# Nanobody replacements on a helical face of BCL10

The nanobody covered a helical surface of B-cell lymphoma/leukemia 10 (BCL10) from neognath birds, where exposed aliphatic side chains lay among acidic and basic ones. Every structure and outcome here came from computation, and none was measured experimentally.

Target sequence: MEGPGSWSSSGGVGRPLTEDEMAEVKKDALERMRPYLCDKIIAERHFDYLRSKKILTREDTEEISARSSSRKKTGKLLDYLAENPKGLDTLIESIRRERTQNFLLQKITDVVLKVKNEKLEALKDCPDNENYAFQRNCFD

Starting nanobody: QVQLVESGGGLVRTGGSLRLSCAASGSDPVIISAKWYRQAPGLQREWIATIGFLGGVEYASSVEGRFTGSRENEETVYLYLNNLEPEDTAVYYCEVFLGRPNRDYWGQGTQVTVSS

Predicted starting complex, target first:
Amino acid sequence: MEGPGSWSSSGGVGRPLTEDEMAEVKKDALERMRPYLCDKIIAERHFDYLRSKKILTREDTEEISARSSSRKKTGKLLDYLAENPKGLDTLIESIRRERTQNFLLQKITDVVLKVKNEKLEALKDCPDNENYAFQRNCFD
Amino acid sequence: QVQLVESGGGLVRTGGSLRLSCAASGSDPVIISAKWYRQAPGLQREWIATIGFLGGVEYASSVEGRFTGSRENEETVYLYLNNLEPEDTAVYYCEVFLGRPNRDYWGQGTQVTVSS
């Protein structure tokens, strides 16, 4: 269960983002960070923790491991994380537990906050709407 | 410089509820991860919940369904304790990992006492 306090209070519409809006923020942040994370993260180091939290299955780790390079392995990992509502949070915790790459956490959190603030600014031009399926570009 | 303030403990009757708060203060703190623990006298400290940067919450099986963690913002998290029983009596602690500075902090703890 996610709480309404998962977003910055600076700028934007001044209300908590919806679950769907937050999912969009997570996916956008992962895509913006893809080149950076593919350079810095070794996917296999996170398998045990991600499996323990049921973010990945055994079959998922086999599919990731089958990629031909470390960068492609991380890219595939990010694809799985983007589709899981808890994926990015669990990766953040996995990085924190290792303690050797804490600098990644600053980058990740900075990007997430930036994307979140951009989303809040964009919503100023659109009415608050829980159903994104009807908002093709935030205009009727 | 960085201060971590826990609050919300107290005395409550069986079946009652409390809201614990853990707030970081200082120069632009960002709680990246928050964990709630509790320790009853003479027992080992028990992990009870983890609140992620994006607001996801994981619970220990002993409290799942009764306790709810949430994030208010980048600086503050809560733990809602519902349907309290005497065995929930303990000192409750938060441990946070901050982005500024990039390290872990522990609160001093807040006492929760559940009377029959």

Residues are numbered sequentially along each chain, not by an antibody scheme. In the starting model, the binder's CDR1 lay by target Glu93 and Thr109, CDR2 by target Asp89 and Ile92, and CDR3 by target Arg96 and Asp110. Each trial was built on and compared with the incumbent, the best design up to that point.

## Trial 1: S33E

S33E, in CDR1, was expected to help. Binder Ser33 had hydrogen-bonded to target Glu93, whereas the longer, acidic glutamate formed a salt bridge with target Arg96. The nanobody shifted, so that its Lys35 lost both a salt bridge to target Glu93 and an unfavorable approach to Arg96, and its Phe53 lost a backbone hydrogen bond to target Asp89. Better charge matching around Arg96 may have outweighed the losses. S33E was carried forward.

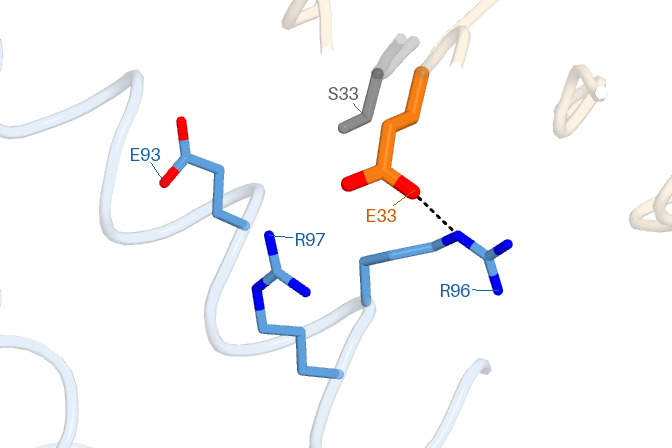
S33E beside target Glu93, Arg96 and Arg97, with the old side chain gray, the new one orange and target residues blue. Each close-up shows one of several predicted models, with close polar atoms joined by dashes; the text counts only contacts that most of the models share.

## Trial 2: I32Y+K35D

With I32Y+K35D, the modelled interface deteriorated sharply. Binder Ile32 had rested against target Leu105 and Thr109, while binder Lys35 had no lasting contact. The variant could not be placed reliably on the target, so no new contacts were available to explain the loss. Both CDR1 replacements were dropped.

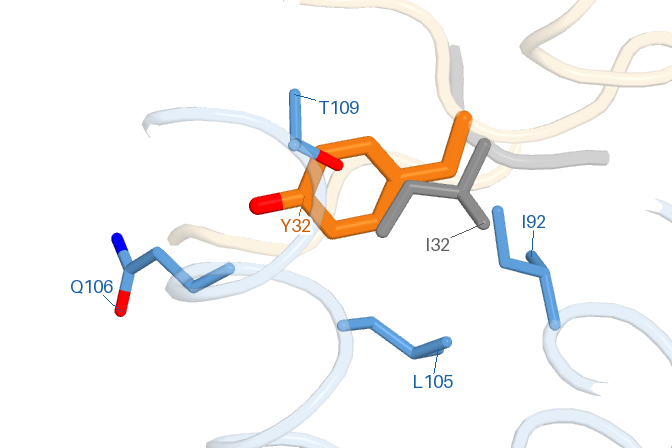
I32Y with target Ile92, Leu105, Gln106 and Thr109.

## Trial 3: G56L+E58R

The CDR2 pair G56L+E58R outperformed the incumbent in silico. Binder Gly56 had lacked a stable partner, but leucine lay against target Lys86 and Asp89 and hydrogen-bonded to Asp89 through its backbone. The backbones of binder Phe53, Leu54 and Gly55 also regained bonds to that aspartate.

Binder Glu58 had paired with target Lys53 while sitting near the like-charged target Glu93. Arginine reversed this arrangement, bridging to Glu93 at the price of lying near Lys53, and added a hydrogen bond to target Thr90. The loop appeared better seated, though neither replacement could be credited alone. Both were kept.

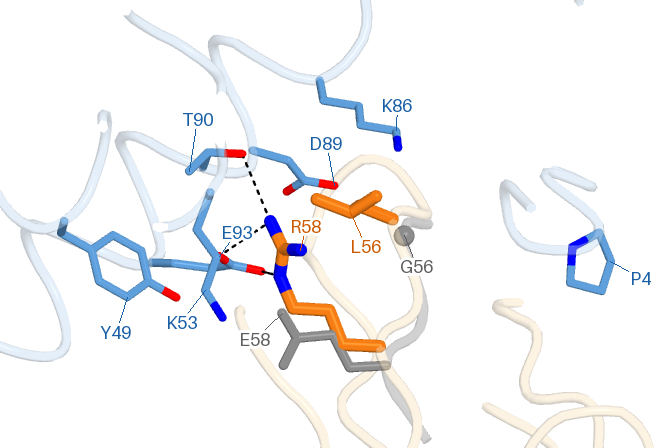
G56L+E58R with target Lys53, Lys86, Asp89, Thr90 and Glu93.

## Trial 4: E33Y

E33Y performed about level with the incumbent in silico. The salt bridge from binder Glu33 to target Arg96 gave way to tyrosine packing against target Ile92, Glu93 and Arg96, with small rearrangements nearby. A broad aromatic contact apparently could stand in for the charge pair. Glu33 stayed.

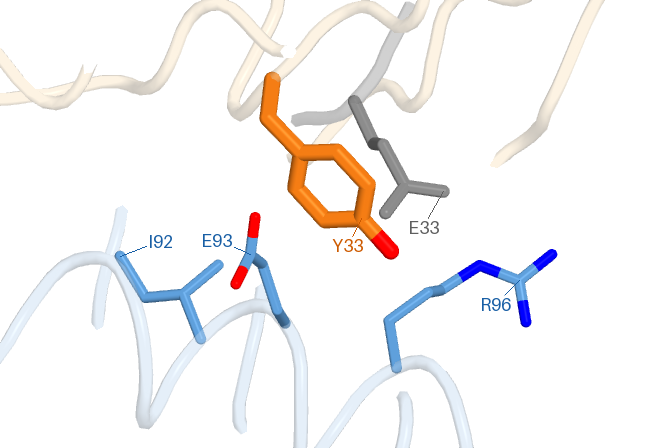
E33Y with target Ile92, Glu93 and Arg96.

## Trial 5: F53I

The F53I variant was expected to be a weaker binder. In CDR2, the ring of Phe53 had spanned target Ile92, Thr109, Val112 and Leu113, whereas isoleucine only grazed Ile92 and Thr109. The backbone bonds from binder residues 53 to 56 to target Asp89 also disappeared. Hydrophobicity alone seemed insufficient, as the shorter, branched side chain probably neither filled the patch nor held the loop in place. Phe53 was retained.

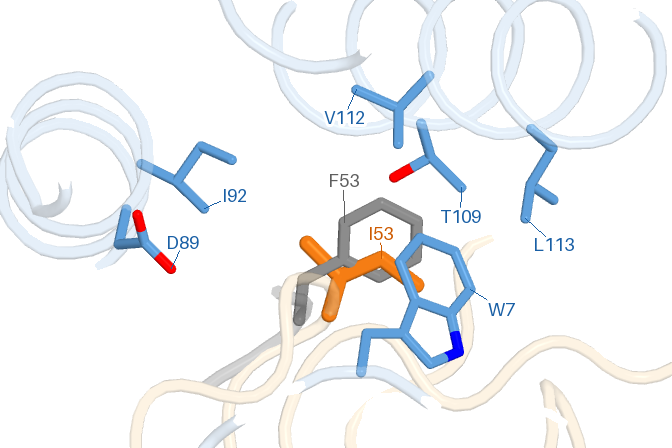
F53I with target Asp89, Ile92, Thr109, Val112 and Leu113.

## Trial 6: G52S+F53H+L54I+L56E

G52S+F53H+L54I+L56E underperformed by a wide margin in silico. In the incumbent, binder Gly52 skimmed target Asp89, while binder Phe53, Leu54 and Leu56 supplied packing and backbone bonds to it. No dependable pose emerged for the variant. A more polar ring on the nonpolar patch and an acid near Asp89 were plausible but unseparated causes. The set was discarded.

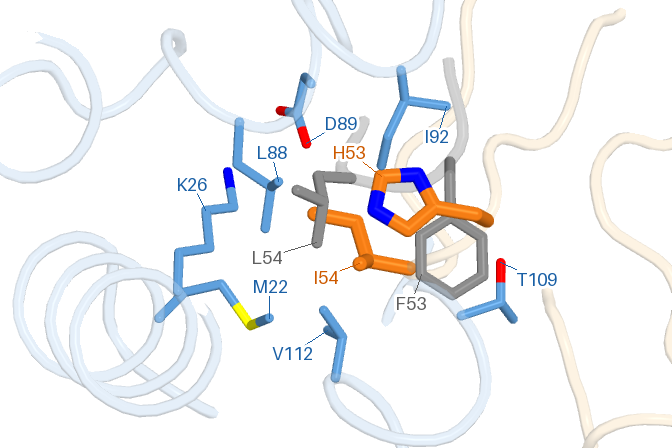
F53H+L54I with target Lys26, Leu88, Asp89, Ile92 and Val112.

## Trial 7: E33K+L56N

E33K+L56N was expected to hurt considerably. Lysine at binder position 33 formed a salt bridge with target Glu93 in place of glutamate's bridge with Arg96. Binder Asn56 touched target Met22, having left the leucine's site on Lys86 and Asp89. As the pose moved, binder Ile32 came off target Leu105 and Thr109, and binder Phe53 lost its bond to Asp89. The new charge pair evidently did not make up for this displacement, and neither replacement was kept.

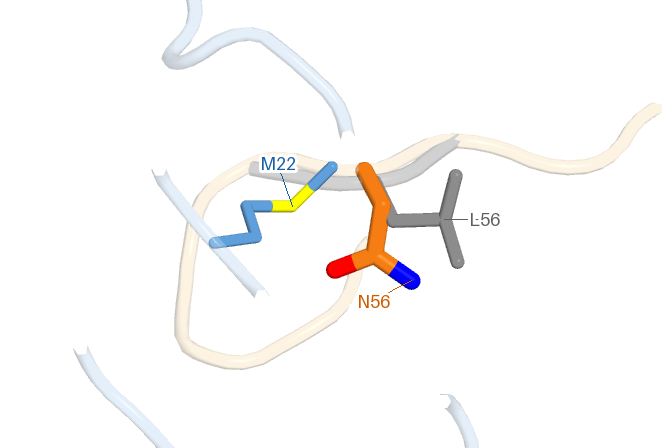
L56N beside target Met22, with the old binder laid onto the new pose.

## Trial 8: L98D

After L98D, in CDR3, the modelled interface deteriorated greatly. Binder Leu98 had made no consistent target contact, and aspartate gained a backbone hydrogen bond to target Arg96. However, the nanobody moved, separating its Val30 from target Leu113 and its Ile32 from target Leu105, and breaking the bond from its Phe53 to target Asp89. The leucine may have supported the binder's own loop structure, a role that interface contacts would not reveal. It remained in place.

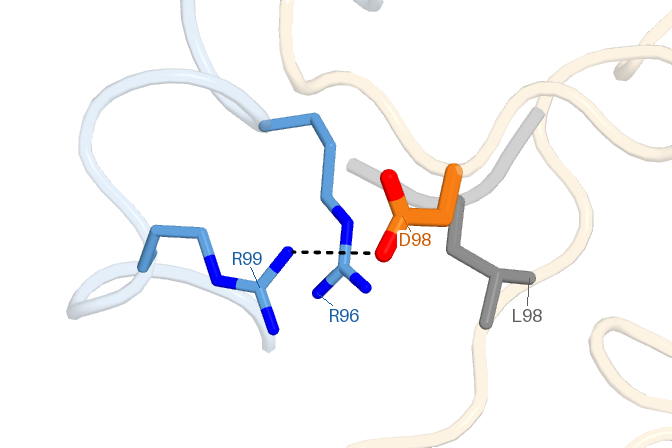
L98D with target Arg96 and Arg99, the old binder superposed on the new pose.

## Trial 9: E33L+L54I+G55E+N102S

E33L+L54I+G55E+N102S underperformed the incumbent in silico. In a shifted pose, binder Leu33 exchanged the salt bridge for packing on target Ile92, Glu93 and Arg96, and binder Ile54 touched target Met22 instead of Lys26. Binder Glu55 kept the glycine's backbone bond to target Asp89 but brought its charge near target Glu19. Binder Ser102 sat more closely against target Asn102 than its predecessor had. Repulsion between the acids may have contributed, though no replacement was isolated. None was adopted.

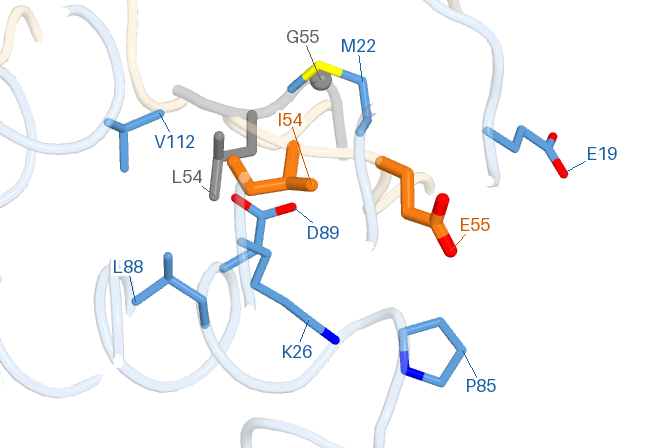
L54I+G55E with target Glu19, Met22, Lys26, Pro85 and Asp89.

## Trial 10: G55L

G55L was expected to give a much weaker binder. The leucine reached target Met22, but binder residues 53 to 55 lost their backbone bonds to target Asp89, and binder Phe53 lost contact with target Ile92. Glycine permits tight turns and close backbone approaches, and a bulky side chain here probably made it harder for CDR2 to wrap around the aspartate. Gly55 was retained.

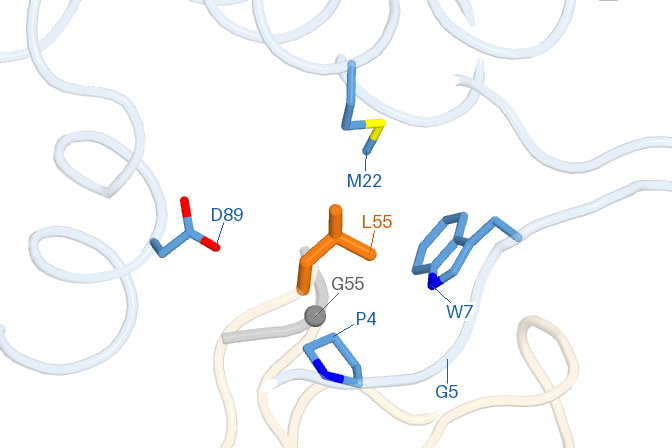
G55L with target Trp7, Met22 and Asp89.

## Trial 11: D28N+I32L+R58D+G99V

The combination D28N+I32L+R58D+G99V was expected to hurt. Binder position 28 stayed out of steady contact, and binder Leu32 kept target Leu105 while trading Thr109 for Ile92. Binder Gly99 had only brushed target Gln106, whereas valine packed against Gln106 and Thr109 and made a backbone bond to Gln106. Binder Asp58 paired with target Lys53, but it gave up the arginine's bonds to target Thr90 and Glu93 and faced Glu93 with a like charge. That reversal looked the likeliest liability. The incumbent stood.

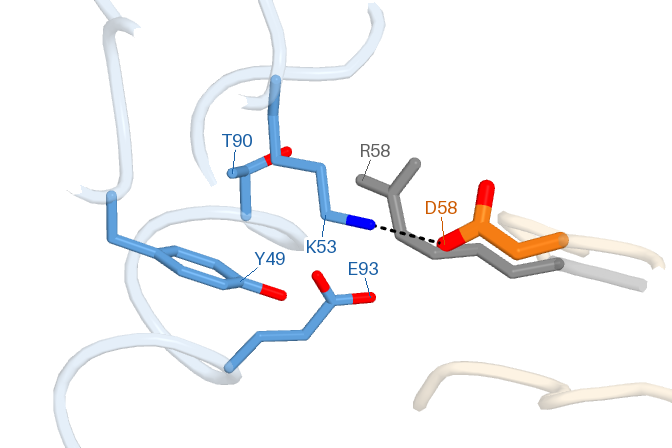
R58D with target Tyr49, Lys53, Thr90 and Glu93.

## Trial 12: I32Y+F53K+R100S+D104P

With I32Y+F53K+R100S+D104P, the design underperformed severely in silico. Binder Ile32 and Phe53 had covered largely nonpolar surface, while binder Arg100 and Asp104 had formed salt bridges with target Asp110 and Arg96, respectively. The variant had no trustworthy pose to inspect. Putting a charge on the nonpolar patch while removing those bridges could account for the loss. All were rejected.

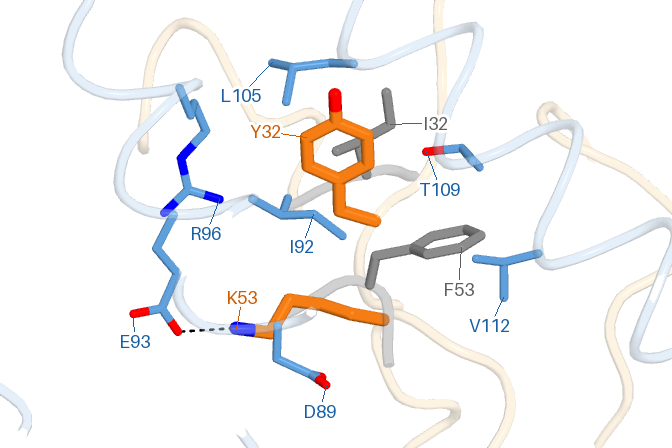
I32Y+F53K with target Asp89, Ile92, Leu105, Thr109 and Val112.

## Trial 13: D28N+I32L+G99V+P101Q

With D28N+I32L+G99V+P101Q, the modelled interface improved. Binder Leu32 lay against target Ile92 and Leu105, where isoleucine had met Leu105 and Thr109. Binder Val99 replaced the glycine's glancing contact with packing on target Leu105, Gln106 and Thr109 and backbone bonds to target Asn102 and Gln106. Binder positions 28 and 101 had no stable contact before or after. The pose shifted, and binder Phe97 left target Asn102 while binder Arg100 lost its bridge to target Asp110.

Fuller coverage around target Leu105 plausibly drove the gain. This variant differed from that of trial 11 only in keeping Arg58 and adding P101Q, which suggested that R58D had been harmful, although a benefit from Gln101 could not be excluded. The whole set was carried forward.

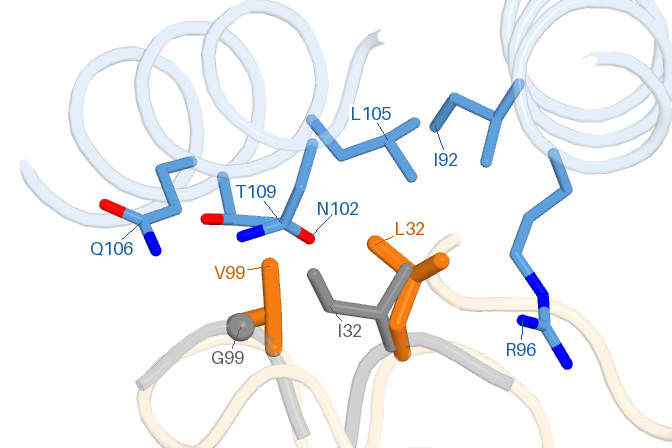
I32L+G99V with target Ile92, Asn102, Leu105, Gln106 and Thr109.

## Trial 14: V30L+G52I+F97I+V99A

The V30L+G52I+F97I+V99A variant was expected to be a far weaker binder. Binder Ala99 kept only a faint touch on target Thr109, and binder Ile97 scarcely reached target Arg96, on which the phenylalanine had rested. Binder residue 30 moved from target Leu113 to Thr109, and binder Ile52 met target Glu93 where glycine had skimmed Asp89. In the altered pose, binder Phe53 and Leu54 lost their bonds to Asp89. Smaller CDR3 side chains and added CDR2 bulk may both have mattered. The incumbent was unchanged.

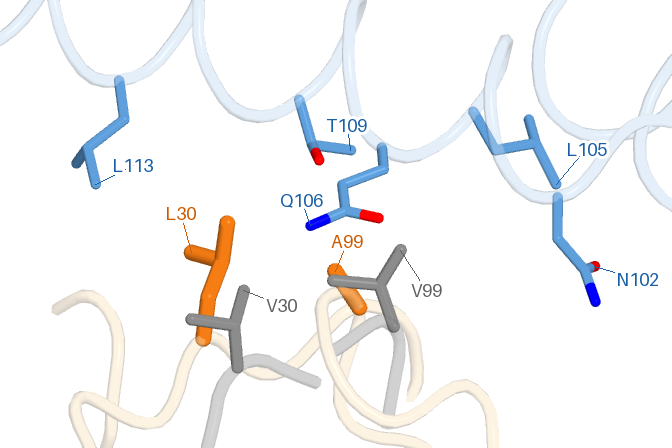
V30L+V99A with target Asn102, Leu105, Gln106, Thr109 and Leu113.

## Trial 15: L32D+L56R+R58Y+F97H

L32D+L56R+R58Y+F97H was expected to hurt badly. Binder Asp32 formed a salt bridge with target Arg96 but abandoned the leucine's packing on Ile92 and Leu105. Binder Arg56 bonded to target Thr90 instead of Asp89, and binder Tyr58 made a hydrogen bond to target Glu93 in place of a salt bridge. Binder His97 hydrogen-bonded to target Arg96, where phenylalanine had packed. The nanobody shifted, and its Phe53 and Leu54 lost their bonds to Asp89. The new polar contacts apparently could not repay the lost packing and backbone bonds, and the set was dropped.

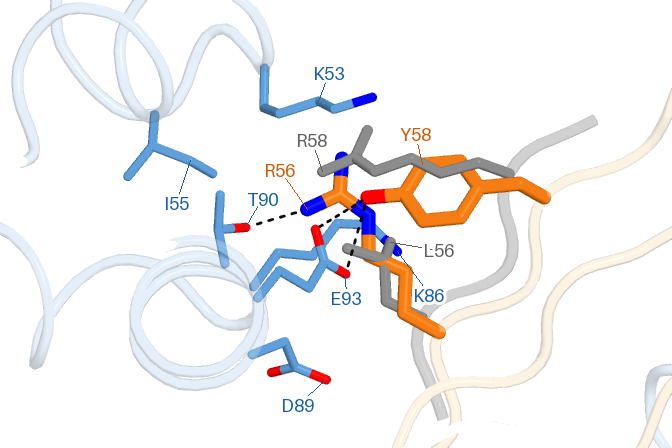
L56R+R58Y with target Lys53, Lys86, Asp89, Thr90 and Glu93.

## The resulting design

The best design came from trial 13 and carried D28N+I32L+S33E+G56L+E58R+G99V+P101Q. It was expected to be a much stronger binder than the starting nanobody, and its interface was predicted with confidence.

Final nanobody: QVQLVESGGGLVRTGGSLRLSCAASGSNPVILEAKWYRQAPGLQREWIATIGFLGLVRYASSVEGRFTGSRENEETVYLYLNNLEPEDTAVYYCEVFLVRQNRDYWGQGTQVTVSS

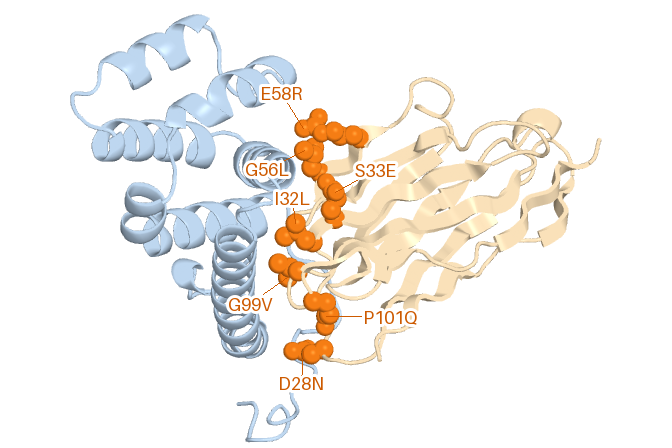
The whole final complex, with the target pale blue, the binder pale orange and side chains that differ from the start as orange spheres.

## What this target wants from a binder

The predictions favored a CDR2 whose backbone, from positions 53 to 56, hydrogen-bonded to target Asp89. That arrangement went with an aromatic Phe53 on the target's Ile92, Thr109, Val112 and Leu113 patch, and with glycine at binder position 55 between leucines. They also favored aliphatic side chains at binder positions 32 and 99 around target Leu105, although these arrived together with other replacements.

Among charged contacts, the models preferred arginine at binder position 58, facing target Thr90 and Glu93. Target Arg96 was served about equally by glutamate or tyrosine at binder position 33, with binder Phe97 and Asp104 alongside.

The predictions argued most directly against isoleucine at binder position 53, leucine at 55 and aspartate at 98, even though Leu98 had no steady target contact. Combined replacements also cast doubt on acids in CDR2 and on tyrosine or aspartate at position 32. Overall, the models favored added contacts that left the nonpolar packing and the grip on target Asp89 intact.